# Mutating a minibinder against a DUF676 domain-containing protein

The target is a DUF676 domain-containing protein from Pentapetalae.

Target sequence: MHGKYEPDHLLVLVHGILASPSDWTYAEAELKKRLGRNFLIYVSSSNTYTKTFGGIDGAGKRLADEVTQVVQKTQSLKRISFLAHSLGGLFARYAIAVLYTPNTSSISQSDDLKNSKKENSQSSCSSRRGMIAGLEPINFITLATPHLGVRGKKQLPFLLGVPILEKIAAPIAPIFAGRTGSQLFLTDGKPNKPPLLLRMASNCEDGKFIAALGAFSCRILYANVSYDHMVGWRTSSIRRETELVKPPRRSLDGYKHVVDVEYCPPVLSDGPHFPPEAAKAKEAAQNAPSTQSTVEYHEILEEEMIHGLQQLGWKKVDVSFHSAFWPFFAHNNIHVKNEWLYNAGVGVVAHVAESLKQQESSTFIAANL

Starting binder: NEEEKEEIAEEMEEILDGMAELMQEMYKEEEEEYQEDNDDGDIMDPDDYSDEAHIFYFIIMFYEEALEEFKEL

Predicted structure:
């Protein structure tokens, strides 16, 4: 009977499209073993396969409502973290903007900048960058998330022109041919409204997306260097093509397939905008559909999204399944979708658990000094 | 019956392993061709793989999903 002990840290696990809560069975069990009982590990179920109609913003809002209900049911919660796979990372980026409450003690923050009275008041420590669902945001973690969208239509089975794939994929075609697909391909904008993913790389009327991400103590992305047929290294690691440097071959400190960890500090930027050349490139891609015109449009907007997202610090973890038994399962290896086929990713899940533990341990070390 | 179901699942798993071996050889060949035409440090993006590789990958993926659904019956 644990009647007196209650969790204080919510960890939300978020799956993507074509997925279910059961994709987290291994990772949930492993995190429960490695993390303290103060964690409440909650597997999201609001965006299962058939409920992702309505785009990334619809899925994000449903996730926000789900998180709100969990927080209301467990009054002991004080901190919140997210672990999201694939499109689930975009749902989470939208959800945290819905859940975001800015710090309303702006006068106190001004006083802290002018005076050293922070040492005499614990409230100045709690007045950091704001709250997510009323909780202190700690870790925002993505696994193979297409942060910059997707360029190629080859990642959609119904667009390859193969009759058997079209029939098998028919139930999901409305999701990708409609709102969600247009958002991923950056074709959802209107003359006066940029594409959603570009807006999500800024603070705008639809939400304070950068402020919400910035409220987290740590932002960590895990990106497959290769063999991810769904989400490439560039988009999942928020990197320009020129920044894709082949990592060392060796696994780091016993975390199999984790091959590089790079902390990218914040870079000052004016943020993203929708340049005139993007409007021309979009029209060209729509009127004369070619791989070249589509890539040119995406490159322009990817650069703008990087400008927005690089205003925040990111811990970038590169994952390589090159030496795994089945390297080409990288997209599902990274979170160990199931243990019998995708067990190459167990080292990645262990690395995630250690990252979460490190944020807990820093307070303990300070207390012992 | 349960014994026949288990035997069918084992056969489906063997077929999946065979398809995965063929896919691995296909990717090895495509990576070798990519390295011949590009700098040694360049890494393939999803758009760099052939249409045939994408098609086979999706066939394997849907087969694996069907196998998991069959096992749950």
């Amino acid at each position: 009977m644990h009647g007196k002990y209650e969790p204080d840290h919510l960890l939300v696990l978020v799956h993507g499209i074509l997925a279910s809560p059961s994709d987290w069975t291994y990772a949930e069990a492993e995190l429960k073993k490695r993390l303290g009982r103060n964690f409440l590990i909650y597997v999201s179920s609001s965006n299962t396969y058939t409920k992702t109609f309505g785009g990334i913003d619809g899925a994000g809002k449903r996730l926000a409502d789900e998180v709100t209900q969990v927080v209301q049911k467990t009054q002991s919660l004080k901190r919140i973290s997210f672990l999201a796979h694939s499109l689930g990372g975009l749902f989470a980026r939208y959800a945290i903007a819905v859940l975001y409450t800015p710090n309303t003690s702006s006068i106190s923050q001004s006083d802290d900048l002018k005076n050293s009275k922070k040492e005499n008041s614990q409230s100045s420590c709690s007045s950091r960058r704001g709250m997510i669902a009323g909780l202190e945001p700690i870790n925002f973690i993505t696994l193979a998330t297409p942060h910059l969208g997707v360029r190629g239509k080859k990642q959609l089975p119904f667009l390859l022109g193969v009759p058997i794939l079209e029939k098998i994929a028919a139930p999901i075609a409305p999701i990708f041919a409609g709102r969600t697909g247009s958002q991923l391909f950056l074709t959802d904008g209107k003359p006066n409204k940029p594409p959603l993913l570009l807006r999500m790389a800024s603070n705008c009327e639809d939400g304070k997306f950068i402020a919400a991400l910035g409220a987290f103590s740590c932002r960590i992305l895990y990106a497959n260097v290769s063999y991810d047929h769904m989400v490439g290294w560039r988009t999942s690691s928020i990197r320009r093509e020129t920044e894709l440097v082949k990592p060392p071959r060796r696994s780091l400190d016993g975390y199999k397939h984790v091959v590089d960890v790079e902390y990218c500090p914040p870079v000052l930027s004016d943020g993203p905008h929708f340049p005139p050349e993007a409007a021309k490139a979009k029209e060209a891609a729509q009127n004369a559909p070619s791989t070249q015109s589509t890539v040119e449009y995406h490159e322009i907007l990817e650069e703008e999204m990087i400008h927005g997202l690089q205003q925040l610090g990111w811990k970038k973890v590169d994952v390589s399944f090159h030496s795994a038994f089945w390297p080409f399962f990288a997209h599902n290896n990274i979170h160990v979708k199931n243990e019998w086929l995708y067990n190459a990713g167990v080292g990645v899940v262990a690395h995630v658990a250690e990252s979460l533990k490190q944020q807990e341990s820093s307070t303990f070390i300070a207390a012992n000094l | 019956n349960e014994e026949e179901k288990e035997e069918i699942a084992e056969e489906m798993e063997e077929i999946l392993d065979g398809m995965a071996e063929l896919m691995q050889e296909m990717y090895k060949e495509e990576e070798e061709e990519y390295q011949e035409d590009n700098d040694d440090g360049d890494i393939m993006d999803p758009d760099d793989y052939s249409d045939e590789a994408h098609i086979f990958y999706f066939i394997i993926m849907f087969y694996e999903e069907a196998l998991e659904e069959f096992k749950e019956l």

Every structure and binding outcome here is computed, not measured.

## Helix 1 and its neighbours

Trial 1 makes Asp17Phe + Gly41Asp in the binder. Asp17, in helix 1, only grazes target Trp326, and Gly41, in the connecting loop, grazes target Lys246. Predicted affinity increases, making this the current lead. Phe17 packs against target Trp326 and Trp340, while Asp41 finds no stable partner. Binder Gln24 gains a hydrogen bond to the target's Phe325 backbone, and binder Asp45 loses its salt bridge to target Arg234. An aromatic ring should suit two tryptophans better than a carboxylate, so Phe17 is the likelier contributor.

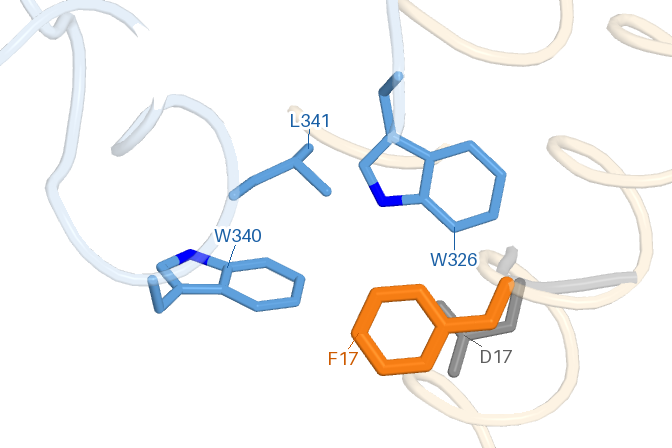
Asp17Phe, old side chain gray and new orange, with target Trp326, Trp340 and Leu341 in blue. In every panel, a dashed line is a polar contact in that particular model; some don't hold up in repeat predictions, and the text doesn't count them.

Trial 2 is Met23Leu + Ile59Tyr. Met23 rests on target Phe328, and Ile59, in helix 2, brushes Leu165. Predicted affinity is essentially unchanged, so the current lead stays. Leu23 keeps its partner, and Tyr59 reaches target Ile164, Leu165 and Ile168, yet the extra packing brings no evident benefit.

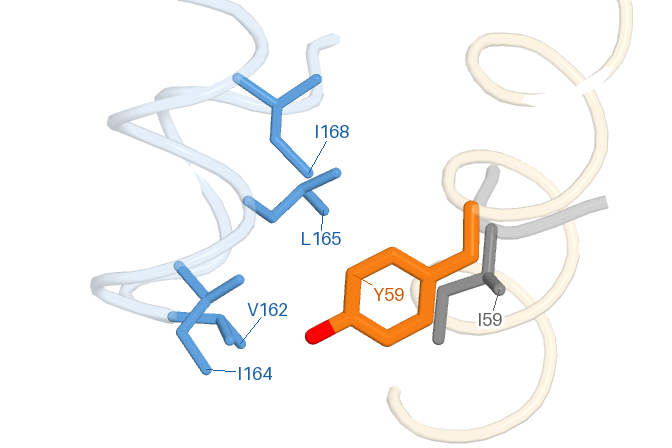
Ile59Tyr beside target Ile164, Leu165 and Ile168.

Trial 3 combines Glu13Lys + Tyr27Asp, in helix 1. Glu13 lies against target Trp340, and Tyr27 against target Tyr227. Predicted affinity decreases sharply. Asp27 still touches Tyr227 and hydrogen-bonds to target His229, but the binder shifts, and its residues 13, 16 and 17 all leave Trp340. Losing that packing may explain the drop, though either mutation could be responsible.

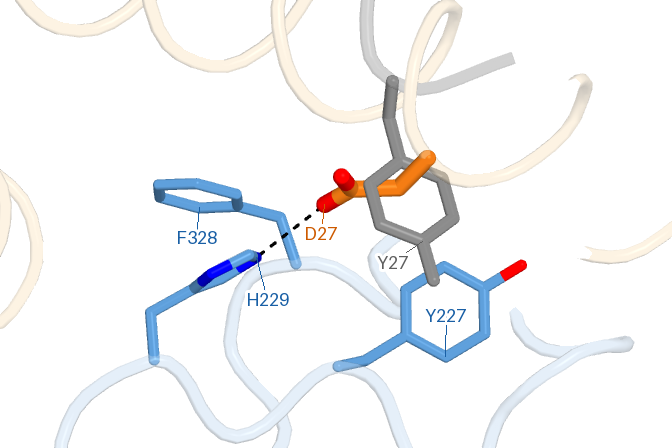
Tyr27Asp with target Tyr227, His229 and Phe328.

## The connecting loop and flanking helices

Trial 4 is Asp47Gln + Phe62His. Loop residue Asp47 hydrogen-bonds to the target's Gly152 backbone, while Phe62, in helix 2, covers target Pro157, Ile168 and Ala169. Predicted binding holds roughly level, and neither mutation is kept. Gln47 touches target Arg151 and Gly152 and hydrogen-bonds to Gln155, while His62 retains only Ile168. Binder Asp45 regains its salt bridge, so gains in the loop may offset lost packing.

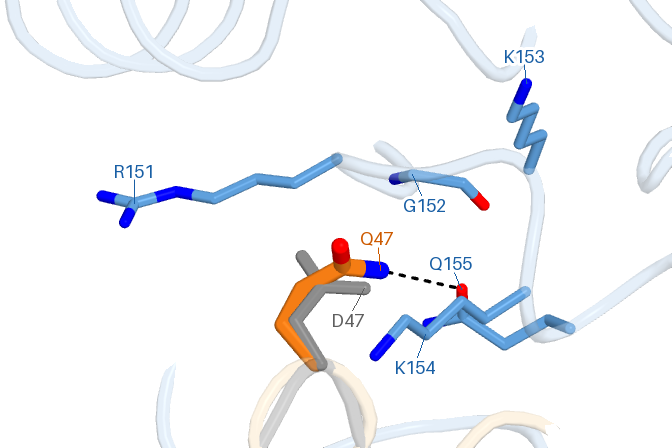
Asp47Gln near target Arg151, Gly152 and Gln155.

Trial 5 brings Gln24Leu + Asp45Glu. Gln24 touches target Trp326 and bonds to the Phe325 backbone; Asp45 hardly reaches target Arg234. The pair is predicted to improve binding and becomes the current lead. Leu24 settles onto target Trp326, Pro327 and Phe328, a nonpolar surface well suited to leucine. Glu45, one methylene longer than aspartate, forms a salt bridge with Arg234, hydrogen-bonds to the target backbone at Trp233 and Arg234, and packs on Gly232. Either mutation, or both, could supply the gain.

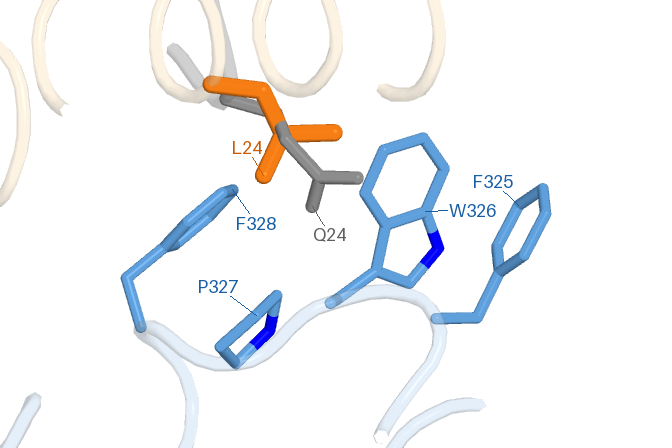
Gln24Leu against target Phe325, Trp326, Pro327 and Phe328.

## Along helix 2

Trial 6 pairs Glu13Lys + Glu64Asp. Glu13 contacts target Trp340. Glu64 forms a salt bridge with target Lys337, hydrogen-bonds to Asn338 and Tyr342, and packs on Leu341 and Tyr342. The mutations are predicted to impair binding severely, and no reliable complex emerges. Both sit by the same target loop, so reversing one charge and shortening the other side chain may disturb it together.

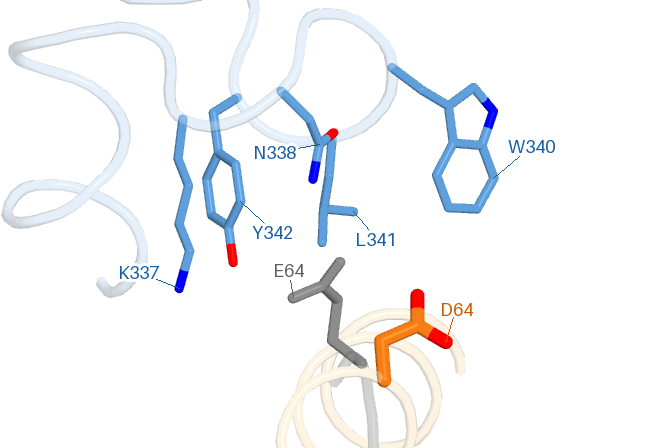
Glu64Asp by target Lys337, Asn338 and Tyr342.

Trial 7 is Leu22Ile + Phe58Gly. Leu22 has no lasting target contact, whereas Phe58 lies across target Gln155, Leu156, Pro157 and Met230. Predicted affinity hardly moves, and the current lead stands. Ile22 stays out of contact, Gly58 just skims target Pro157 and Leu165, and binder Phe62 picks up target Phe158. Despite its many partners, the ring at 58 appears dispensable here.

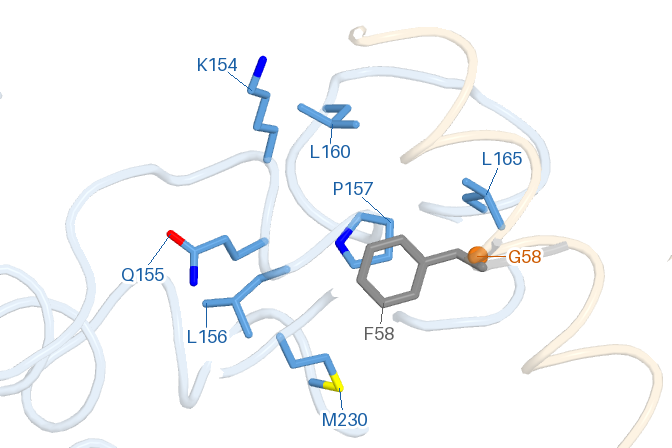
Phe58Gly with target Gln155, Leu156, Pro157 and Met230.

Trial 8 combines Phe58Gly + Glu64Asp, changing the ring on target Pro157 and the glutamate by target Lys337. Predicted affinity decreases. Gly58 again makes little contact. Asp64 keeps Lys337 and Tyr342 but loses Asn338 and Leu341. Since Phe58Gly is tolerated in trial 7, the shorter reach at 64 is the probable cause.

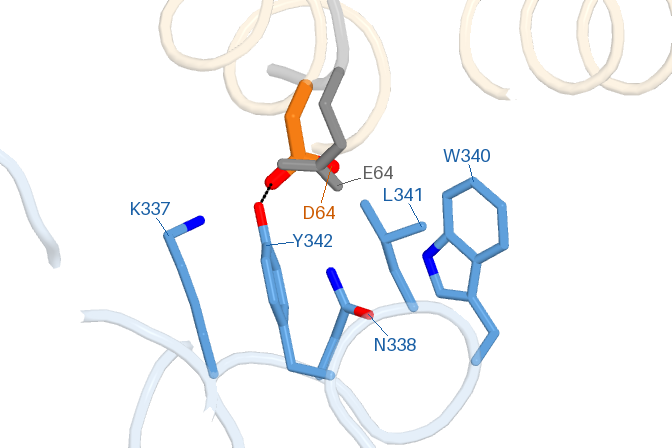
Glu64Asp with target Lys337, Asn338, Leu341 and Tyr342.

Trial 9 makes Glu21Pro + Tyr49Gln + Ile59Gln + Phe62Ala. On the target, Glu21 touches Trp326, Tyr49 touches His229 and bonds through its backbone to Lys154, Ile59 brushes Leu165, and Phe62 covers Pro157, Ile168 and Ala169. Predicted affinity falls steeply, with no trustworthy binding pose. Proline could distort helix 1, and the other mutations remove nonpolar surface, but their effects cannot be separated.

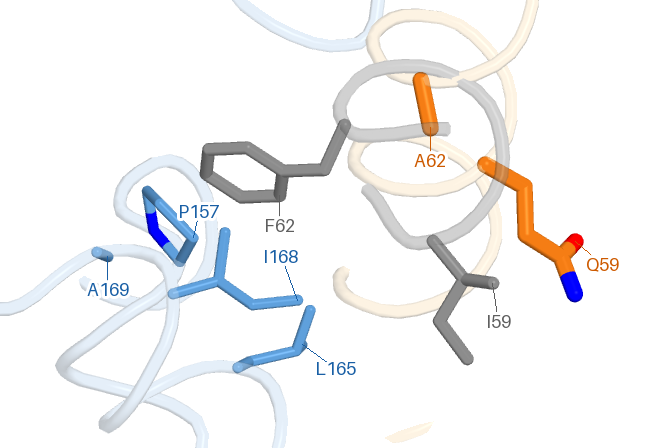
Phe62Ala and Ile59Gln, overlaid on the earlier design's pose, near target Pro157, Leu165, Ile168 and Ala169.

## Around target Trp326 and Arg234

Trial 10 is Ala20Ser + Leu24Ala + Ala53Gly + Glu65Tyr. Ala20 and Leu24 both contact target Trp326 and Phe328, with Leu24 also on Pro327. Ala53 grazes target His229, and Glu65 pairs with target Lys337. The set is predicted to impair binding. Ser20 and Ala24 retain only Trp326, Gly53 still grazes His229, and Tyr65 rests on the binder's own Tyr49. Thinner packing and the lost salt bridge are both plausible costs.

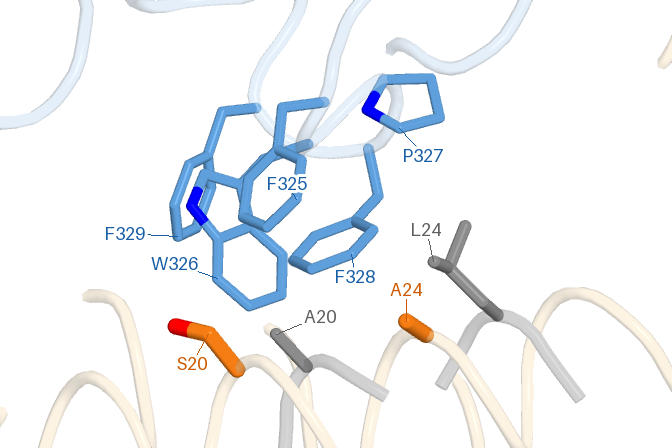
Leu24Ala and Ala20Ser beside target Trp326, Pro327 and Phe328.

Trial 11 makes Ala20Glu + Glu45Gln + Ser50Val + Lys71Arg. Ala20 sits against target Trp326 and Phe328, and Glu45 holds target Arg234 and the nearby backbone. Ser50 and Lys71 only skim target Lys154 and Trp340, respectively. Predicted affinity decreases greatly, and the binder cannot be placed with confidence. Glu20 would push a charge against aromatic rings, and neutral Gln45 cannot form a salt bridge; either might contribute.

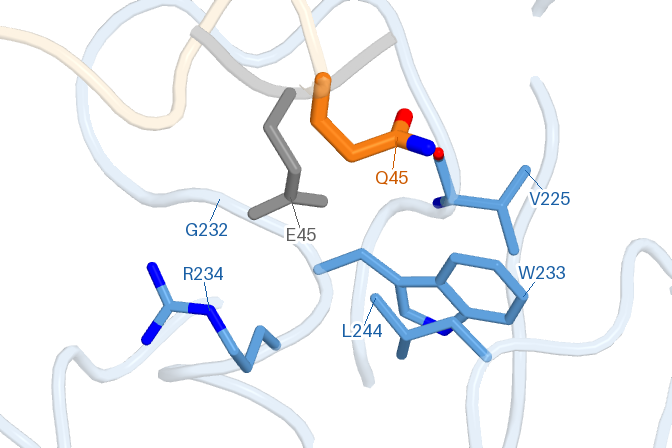
Glu45Gln near target Gly232, Trp233 and Arg234.

Trial 12 is Glu21Trp + Lys71Ile. Glu21 leans on target Trp326, and Lys71 has slight contact with target Trp340. This is predicted to impair binding heavily, again without a dependable pose. Both mutations add hydrophobic surface near a tryptophan, so that alone is evidently insufficient. The contacts do not explain the drop.

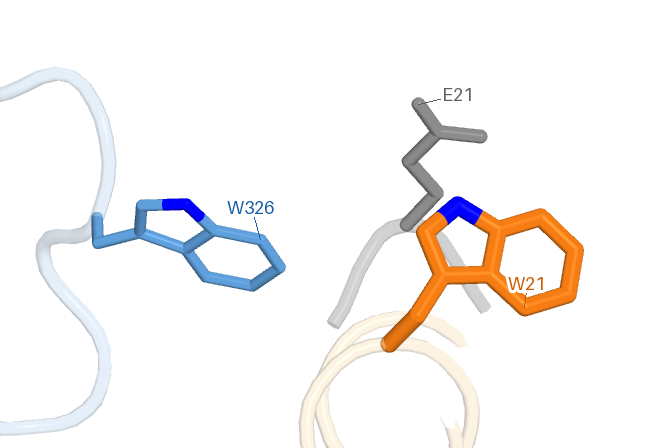
Glu21Trp next to target Trp326.

## Around target Pro157, Trp340 and Tyr227

Trial 13 makes Phe58Leu + Phe62Leu, replacing the two rings that share target Pro157. Predicted affinity stays about the same, and the current lead is retained. Leu58 keeps only Pro157 and Leu62 only target Ile168, while binder His54 and Ile55 gain contact with Pro157. Neighbours seem able to make up for smaller side chains here.

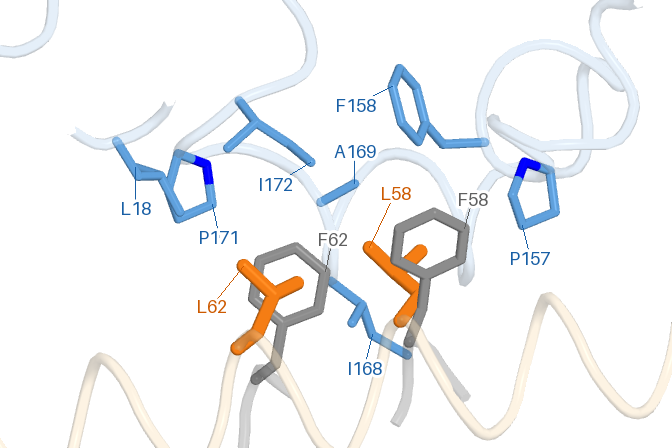
Phe58Leu and Phe62Leu with target Pro157, Ile168 and Ala169.

Trial 14 is Glu13Lys + Gln35Lys + Glu45Asp + Asp47Glu. Glu13 touches target Trp340, Gln35 has no regular partner, Glu45 grips target residues 232–234, and Asp47 now only skims the target loop around Arg151. Predicted affinity decreases. Lys13 stays on Trp340, Lys35 remains free, and Glu47 packs on Arg151. Asp45 keeps a salt bridge to Arg234 but loses the backbone hydrogen bonds, suggesting that length matters as well as charge. Glu13Lys may also contribute, as every variant carrying it fares worse.

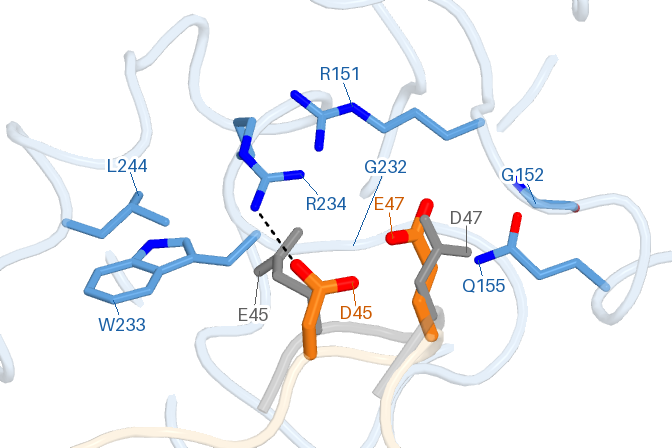
Glu45Asp and Asp47Glu near target Arg151, Trp233 and Arg234.

Trial 15 pairs Phe58Leu + Leu67Asp. Phe58 covers target Pro157 and its neighbours, and Leu67 packs against target Trp340. Predicted affinity drops sharply, leaving no credible pose. Since Leu58 is tolerated in trial 13, suspicion falls on Asp67, which puts a charge where leucine met the indole ring.

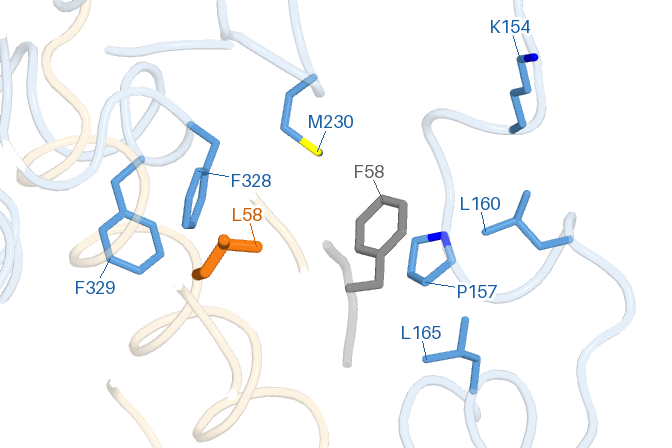
Phe58Leu, overlaid on the earlier design's pose, near target Pro157, Leu165 and Met230.

Trial 16 makes Ala9Ile + Glu21Asp + Tyr27Val + Asp40Glu. Ala9 has no stable target contact, Glu21 packs on target Trp326, and Asp40 grazes target Lys246. Tyr27 now touches target Tyr227, His229 and Phe328, hydrogen-bonding to His229. The combination is predicted to improve binding and becomes the current lead. Asp21 hydrogen-bonds to Trp326, Val27 keeps only Tyr227, and positions 9 and 40 gain nothing. Binder Leu16, Leu24 and His54 also lose some contacts. The new hydrogen bond may help, but the contacts do not fully explain the gain.

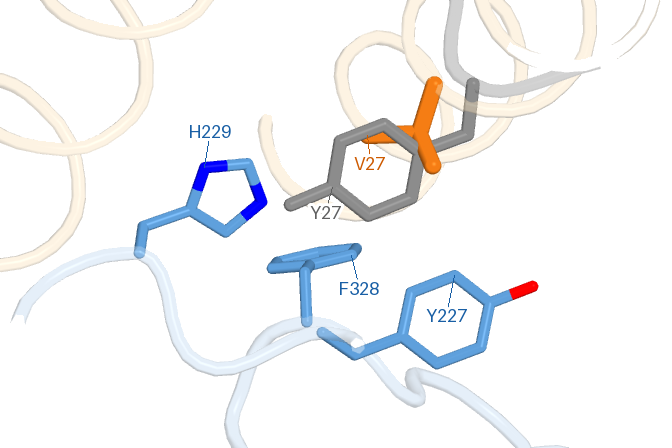
Tyr27Val with target Tyr227, His229 and Phe328.

## The whole interface

The best design overall comes from trial 16 and carries Ala9Ile + Asp17Phe + Glu21Asp + Gln24Leu + Tyr27Val + Asp40Glu + Gly41Asp + Asp45Glu. Its predicted binding is much better than the starting binder's, and its interface is confidently modelled.

Final binder: NEEEKEEIIEEMEEILFGMADLMLEMVKEEEEEYQEDNDEDDIMEPDDYSDEAHIFYFIIMFYEEALEEFKEL

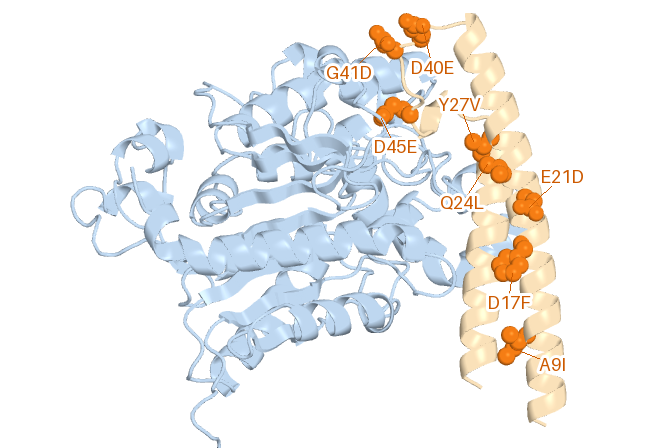
The final complex, target pale blue and binder pale orange, with side chains that differ from the start as orange spheres.

Because mutations come in groups, the preferences at single positions are inferences. The predictions favor nonpolar cover for the target's Trp326, Phe328 and Trp340, supplied by binder Leu16, Phe17, Ala20, Leu24 and Leu67. They also favor glutamate over aspartate at binder 45, reaching target Arg234 and the adjacent backbone, and at binder 64, reaching target Lys337, Asn338 and Tyr342. Binder 21 suits a small hydrogen-bond acceptor, and valine suffices at 27. Binder 58 and 62, facing the target's Pro157 patch, tolerate smaller side chains.

The predictions argue against charges at binder 20 or 67, lysine at 13, proline or tryptophan at 21, and shortening or neutralizing those two glutamates.